Designing a minibinder against bacterial ribonuclease P protein

The target is the protein component of bacterial ribonuclease P.

Target sequence: MRLPRERRIRASADFQRLRSQGSRLDCGPFLLNIGPAEVGAEVEPARFAVVVAKKAIPLAVNRNRAKRLARELFQTDPEALPAGWEVVLIARPSLLRKPLKDLRRIYAVAVAGALAKASKQAE

Starting minibinder: SPETERKVEQYAEFFEAHLEAERRRGRLSSRAARNLLSEYTGVLADSLDVSVEEALERMLEELRRRHQ

In silico complex, binder last:
């Protein structure tokens, strides 16, 4: 199952902006980079990307499984990220060994925390 | 370790921001606060690969430090 085109982060500049200006959280099975999109994109639906490095997960079948699991985390509650927000999930090998229900809990907590922190900083 | 302390600081910061956001929206109760602490502690335990009890001890220590 693939995310719709408008839900995917694809531009190199968007990845770089999120890495430099977003919040980074090490969740164990994965890292998250979360942040608002560029100015002017606040009405766009939230976007998601997954990064699975060959160094981290050498076998292609396992990388594809990691990408599918990661997209599933986003798709469980795509409205958890408001319009104009972006998240990049960087998969680690232990993602493949964690039960999906635990991955969902970890993802939900991390996203909610990042949003709350961003709201506090805007004050 | 410095890396462990930095993670604990970040999780405490995220927890406090979330707690404050719930308070401002009128959704904060004692039960909600305990549930939020439990959720952030659980994720911290996974991130540090330690027991929930150890993660809670570190979280509470950091929260006390932030309020000095």
């Amino acid at each position: 199952m693939r995310l719709p085109r408008e839900r995917r982060i694809r531009a190199s500049a968007d990845f770089q902006r999120l890495r430099s200006q977003g919040s980074r959280l090490d969740c164990g099975p994965f890292l998250l980079n979360i942040g608002p999109a560029e100015v002017g994109a606040e009405v766009e639906p939230a976007r998601f990307a997954v990064v699975v490095a060959k160094k981290a997960i050498p076998l292609a079948v396992n990388r594809n499984r990691a990408k599918r699991l990661a997209r599933e985390l986003f798709q469980t509650d795509p409205e958890a990220l408001p319009a104009g927000w972006e998240v990049v999930l960087i998969a680690r090998p232990s993602l493949l060994r964690k039960p999906l229900k635990d991955l969902r809990r970890i993802y939900a907590v991390a996203v909610a925390g990042a949003l709350a922190k961003a709201s506090k900083q805007a004050e | 370790s410095p890396e462990t302390e930095r993670k604990v600081e970040q999780y405490a910061e995220f927890f406090e921001a979330h707690l404050e956001a719930e308070r401002r929206r009128g959704r904060l109760s004692s039960r909600a606060a305990r549930n939020l602490l439990s959720e952030y502690t659980g994720v911290l335990a996974d991130s540090l690969d330690v027991s929930v009890e150890e993660a809670l001890e570190r979280m509470l220590e950091e929260l006390r430090r932030r309020h000095q």

All structures and outcomes here are predicted by a model, and none has been checked by experiment.

Trial 1. What happens when the starting binder takes A17S and R24M, both in helix 1? Result: Predicted affinity falls, so the start remains the running best. Serine rests against target A116 and K117 just as alanine does, but methionine cannot keep the salt bridge between binder R24 and target E123. The lost charge pair is a plausible cause, though the more polar serine may contribute.

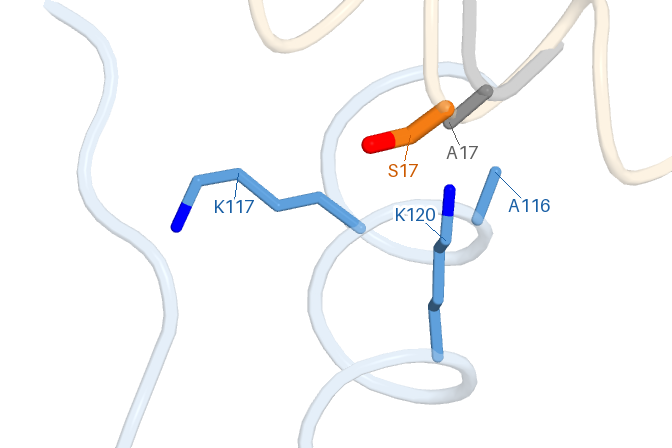
Binder A17S beside target A116, K117 and K120, with the old side chain gray, the new one orange and target residues blue. Throughout, dashed lines are the polar contacts of just the one model drawn; the text counts only contacts that most of the models share.

Trial 2. How does the binder fare with Q10G in helix 1 and Y40I in helix 2? Result: It is far less likely to bind, by the model. In the running best, Q10 hydrogen-bonds to the backbone of target R24 and touches target L25, while Y40 lies against target V109 and G113 and hydrogen-bonds to the latter's backbone. Neither replacement has a side chain that can make such a bond. The variant cannot be placed reliably, leaving its contacts unknown.

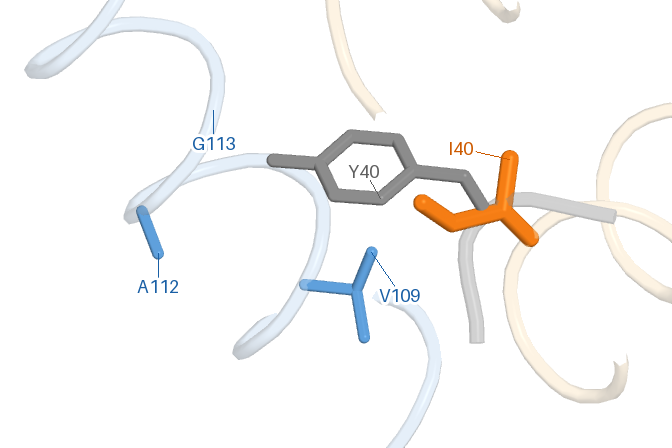
Binder Y40I with target V109, A112 and G113.

Trial 3. What do two acidic substitutions in helix 1, Q10E and A17D, do? Result: They are predicted to diminish binding greatly, and no dependable complex emerges. Glutamate lacks the amide donor that Q10 offers the target backbone, and aspartate puts a charge where a methyl group fits against target A116 and K117. Either could be responsible.

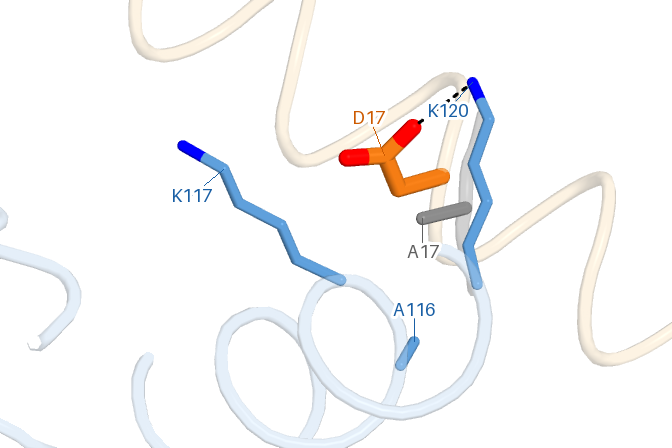
Binder A17D with target A116, K117 and K120.

Trial 4. What follows from D46S and S47A, neighbors in helix 2? Result: The design is predicted to bind better and becomes the running best. Binder position 46 trades a salt bridge with target K98 for a hydrogen bond to the backbone of target C27 and contact with target I106. A47 gives up serine's bond to the backbone of target D26 but still touches C27. Smaller side chains may fit this loop more closely, even though binder Q10 and Y11 lose contact with target L25.

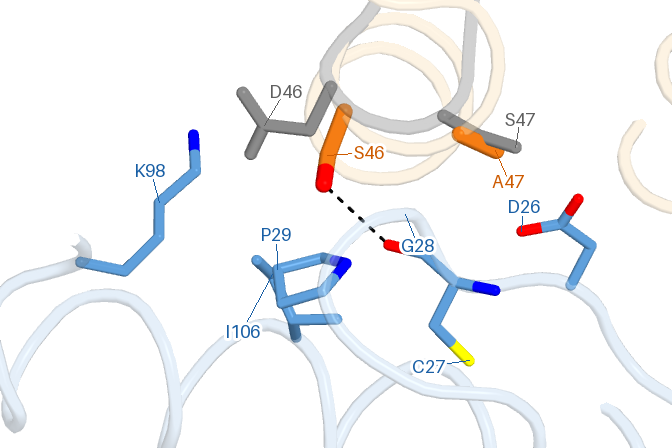
Binder D46S and S47A with target D26, C27, G28, P29, K98 and I106.

Trial 5. How do Y11K and A17F in helix 1 affect this design? Result: Predicted affinity falls sharply, and the model finds no convincing arrangement. The substitutions remove the tyrosine that bonds to the backbone of target D26 and put a large ring where alanine meets target A116 and K117. A lost anchor and crowding are both reasonable guesses.

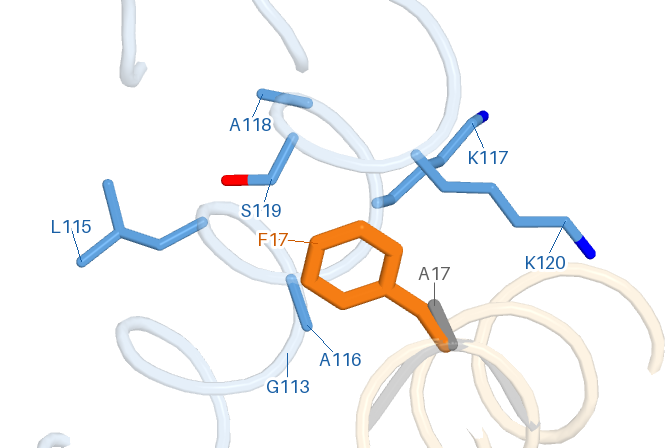
Binder A17F, laid onto the earlier design's pose, with target G113 and L115 through K120.

Trial 6. What if helix 1 carries F14Q and A17L? Result: The variant is predicted to bind much worse. F14 spans target L25, G113, A114 and K117, whereas glutamine reaches only G113. Leucine keeps target K117 but exchanges A116 for K120, and binder Y40 loses its backbone hydrogen bond. A polar group on a largely nonpolar patch, extra bulk at position 17, or both may disturb the fit.

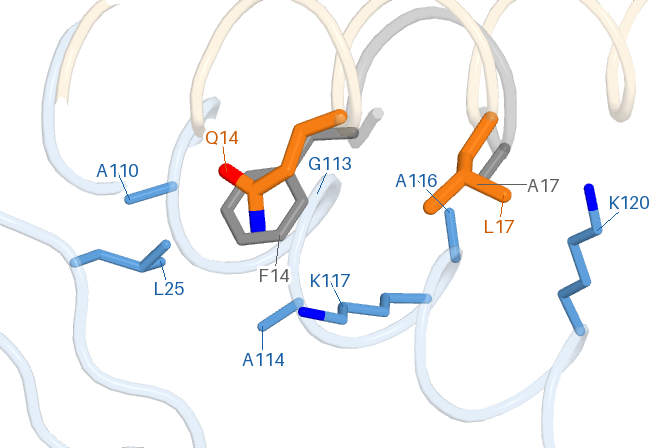
Binder F14Q and A17L with target L25, G113, A114, A116, K117 and K120.

Trial 7. Where do Q10D in helix 1 and Y40S in helix 2 lead? Result: By the model, binding becomes far less likely. There is no trustworthy structure to inspect, but both replacements are shorter. They may fall short of the target backbone at R24 and G113, and serine has no ring to cover target V109.

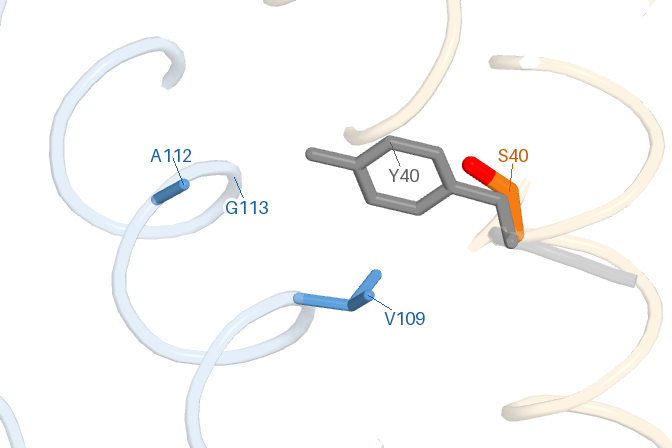
Binder Y40S with target V109, A112 and G113.

Trial 8. What about two aromatic substitutions in helix 1, Q10W and A17Y? Result: Predicted affinity falls steeply, and the binder's placement is uncertain. Tyrosine may be too large for alanine's place against target A116 and K117. Tryptophan also replaces a glutamine bonded to the target backbone, so the effects cannot be separated.

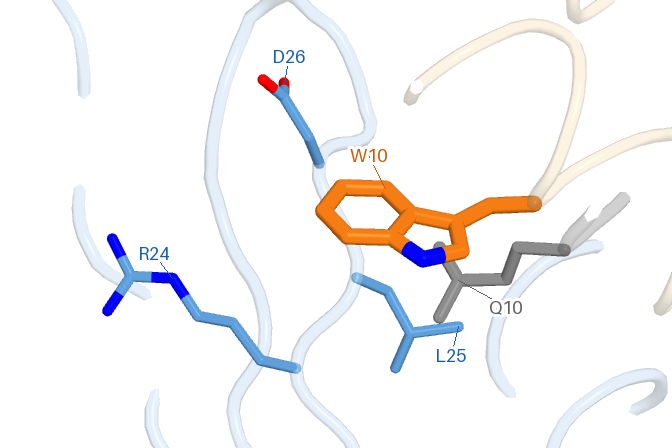
Binder Q10W with target R24, L25 and D26.

Trial 9. How does the binder respond to E13S in helix 1 and A47Y in helix 2? Result: It is predicted to bind far worse. Serine loses the salt bridge from E13 to target K117. Tyrosine extends beyond alanine's contact with target C27 to reach G28 and hydrogen-bond to D26. Meanwhile, binder K7 stops resting on D26 and binder S46 loses its bond to C27. Despite its added contacts, the ring may disrupt the fit around this loop.

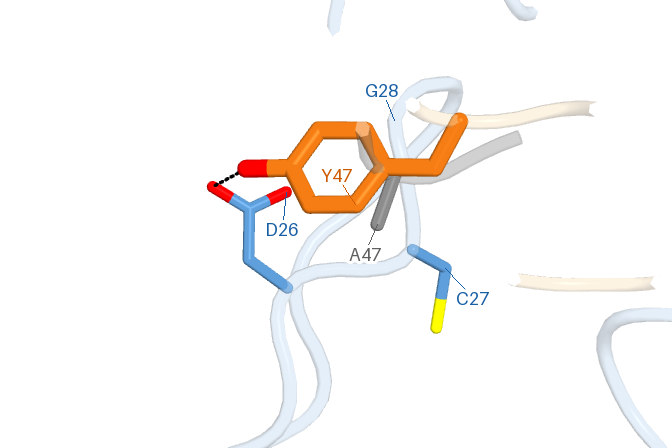
Binder A47Y with target D26, C27 and G28.

Trial 10. What comes of Y11W in helix 1 with E39D in helix 2? Result: Predicted affinity rises, and both substitutions enter the running best. Tryptophan preserves the hydrogen bond to the backbone of target D26 and adds contact with target L25, C27 and A110, a nonpolar patch suited to its broad ring. Aspartate stays against target V109 and gains a salt bridge with target R105. Either gain could explain the outcome.

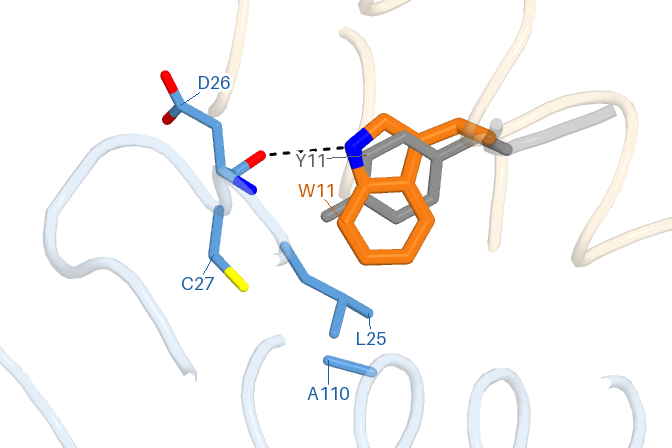
Binder Y11W with target L25, D26, C27 and A110.

Trial 11. What is the effect of R24K and R25A in the binder's first helix? Result: Predicted affinity is about the same, and the running best stands. Lysine maintains the salt bridge with target E123, suggesting that either positive side chain serves. Binder position 25 has no lasting target contact before or after.

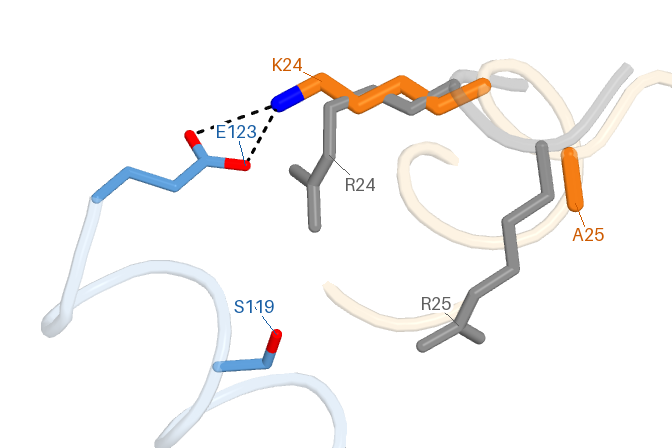
Binder R24K and R25A with target S119 and E123.

Trial 12. What happens with Q10R and E13Q in helix 1? Result: The variant is predicted to bind about as well, and is not kept. Arginine retains the bond to the backbone of target R24, though it approaches the like charge of target K117. Glutamine only grazes K117, where E13 forms a salt bridge. That bridge thus seems dispensable, which points toward A47Y as the larger problem in trial 9.

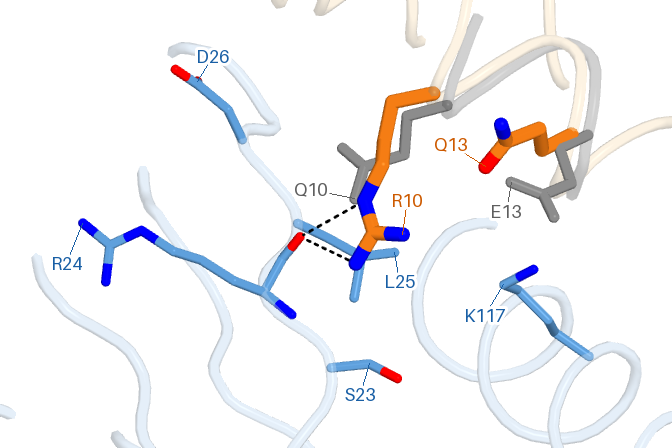
Binder Q10R and E13Q with target S23 through D26 and K117.

Trial 13. How do S38T and S46G in helix 2 play out? Result: Binding is about equally likely, by the model, so neither is carried forward. Threonine loses the backbone hydrogen bond from binder S38 to target R105. Glycine gives up serine's contacts with target C27 and I106 and only brushes G28. Binder V43 now touches target C27, and binder A47 moves to target D26, which may compensate.

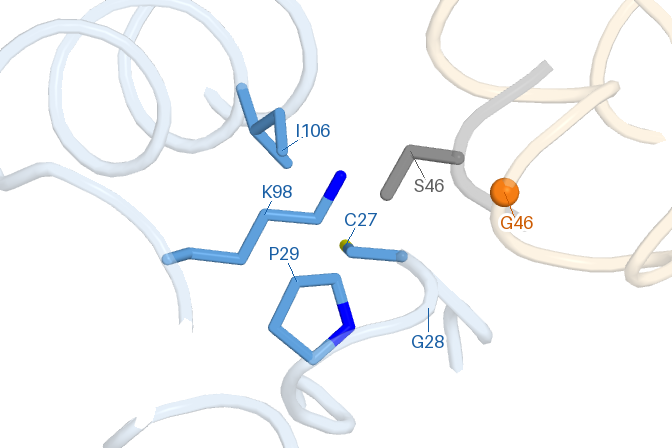
Binder S46G with target C27, G28, P29, K98 and I106.

Trial 14. What if A17D in helix 1 is paired with D39Q in helix 2? Result: The pair is predicted to diminish binding. D17 gains a salt bridge with target K120 but leaves target A116, while Q39 keeps target V109 but loses the bridge to target R105. The new charge pair apparently does not make up for what is lost, and aspartate is also a poorer helix former than alanine.

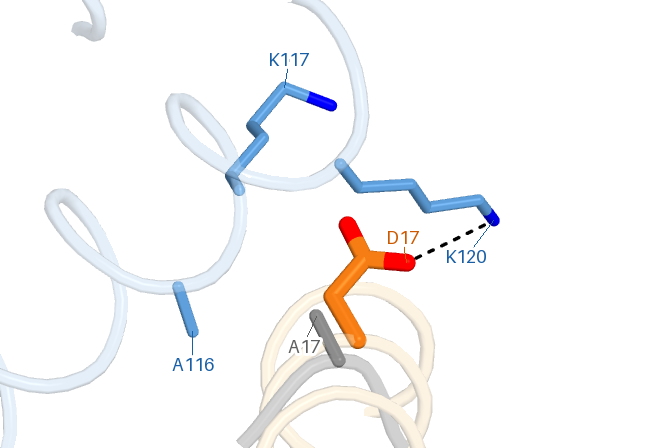
Binder A17D beside target A116, K117 and K120.

Trial 15. What do F14Y in helix 1 and G42F in helix 2 do? Result: They are predicted to boost binding, and the running best takes both. Tyrosine keeps the ring contacts with target L25, G113 and K117, touches A114, and hydrogen-bonds to target S23. Where glycine makes no lasting contact, F42 lies against target D102, R105 and I106. Covering more of the target helix plausibly helps, although neither substitution is tested alone.

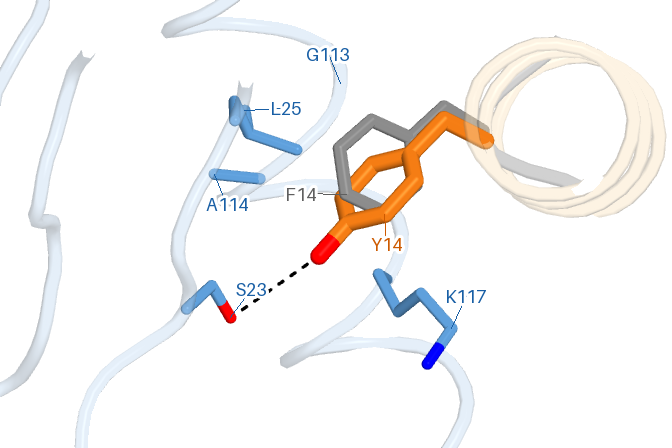
Binder F14Y with target S23, L25, G113, A114 and K117.

Trial 16. How does this design fare with K7L and Y14D in helix 1? Result: It is much less likely to bind, by the model, which settles on no reliable complex. Leucine cannot reproduce the salt bridge from K7 to target D26. Aspartate would place a charge against target L25, G113 and A114, where shedding its water is probably costly.

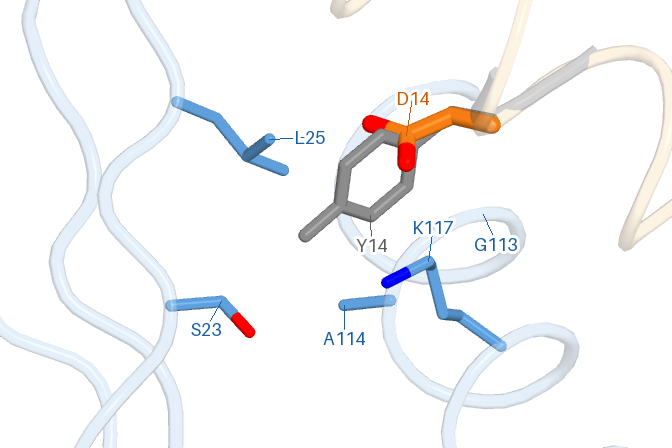
Binder Y14D, laid onto the earlier design's pose, with target S23, L25, G113, A114 and K117.

Trial 17. What follows from R24Q in helix 1 and D39A in helix 2? Result: Predicted affinity falls a long way. The salt bridges to target E123 and R105 both vanish, and the binder shifts. A39 merely skims target A116, while binder H18 loses target A112 and A116. The two charge pairs may help hold the binder in register along the target helix.

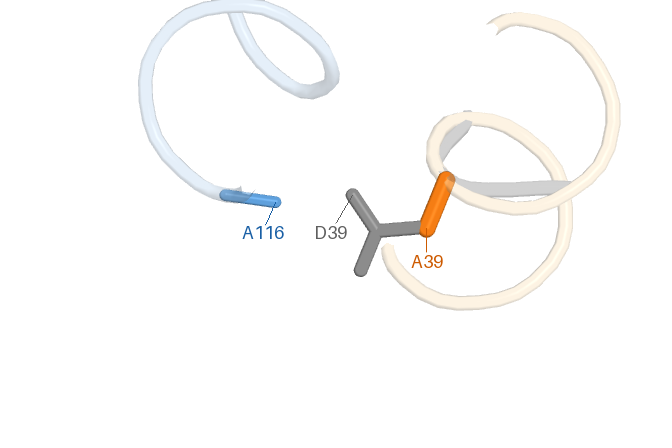
Binder D39A near target A116, with the old binder laid onto the new pose.

Trial 18. What about Y14P and R25G, both in helix 1? Result: Predicted affinity hardly moves, and the running best is retained. Of tyrosine's partners, proline keeps only target G113, and glycine removes a glancing contact with target S119. Binder A17 and Y40 regain contact with target A116 and G113, respectively. The contacts do not really explain this tolerance, especially as both new residues tend to destabilize helices.

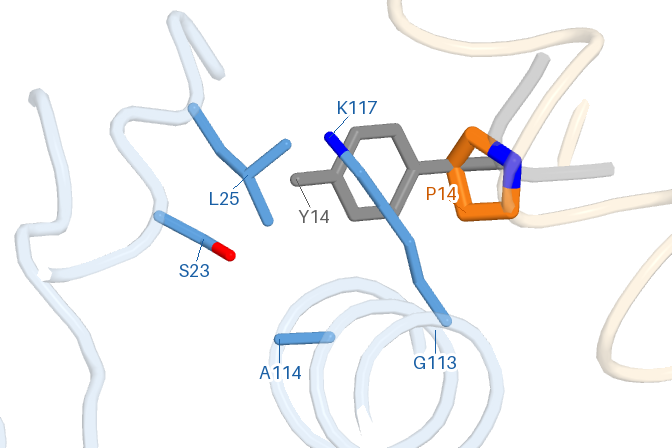
Binder Y14P with target S23, L25, G113, A114 and K117.

Trial 19. Where do K7N and Q10F in helix 1 leave the binder? Result: It is predicted to bind about equally well, and neither substitution is adopted. Asparagine loses the salt bridge with target D26. Phenylalanine stays against target L25 without glutamine's backbone bond, and binder Y14 loses its bond to target S23. These polar links appear nonessential, suggesting that Y14D is the main liability in trial 16.

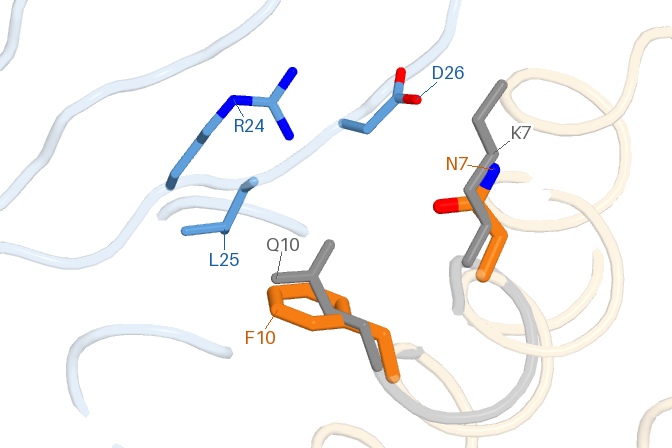
Binder Q10F and K7N with target R24, L25 and D26.

The overall best design comes from trial 15. It carries Y11W, F14Y, E39D, G42F, D46S and S47A, has a confidently modelled interface, and is predicted to bind far better than the start.

Final sequence: SPETERKVEQWAEYFEAHLEAERRRGRLSSRAARNLLSDYTFVLASALDVSVEEALERMLEELRRRHQ

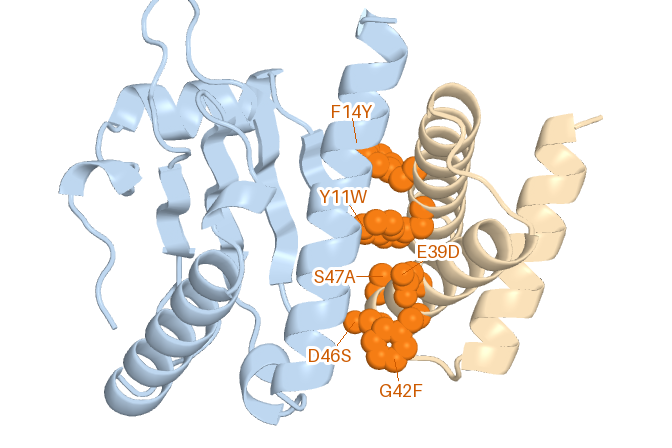
The whole final complex, with the target pale blue, the binder pale orange and side chains that differ from the start as orange spheres.

The predictions favor a binder that covers the target's nonpolar surface with rings and hydrogen-bonds to its exposed backbone. Binder W11 and Y14 span the strand around target L25 and the neighboring helix, while binder Y40, F42 and V43 follow that helix from target D102 to G113. W11 and Y40 also bond to the backbone of target D26 and G113. Around this core, the model prefers an acid at binder position 39 facing target R105, arginine or lysine at 24 facing target E123, and small side chains at 17, 46 and 47. Binder positions 7, 10, 13, 25 and 38 tolerate some change.

The predictions disfavor designs with bulk at binder position 17 or 47, lysine at 11, glutamine or aspartate at 14 (though proline is tolerated), a replacement for Y40, or neutral residues at 24 and 39. Because every trial changes two residues, each of these preferences is an inference from paired substitutions.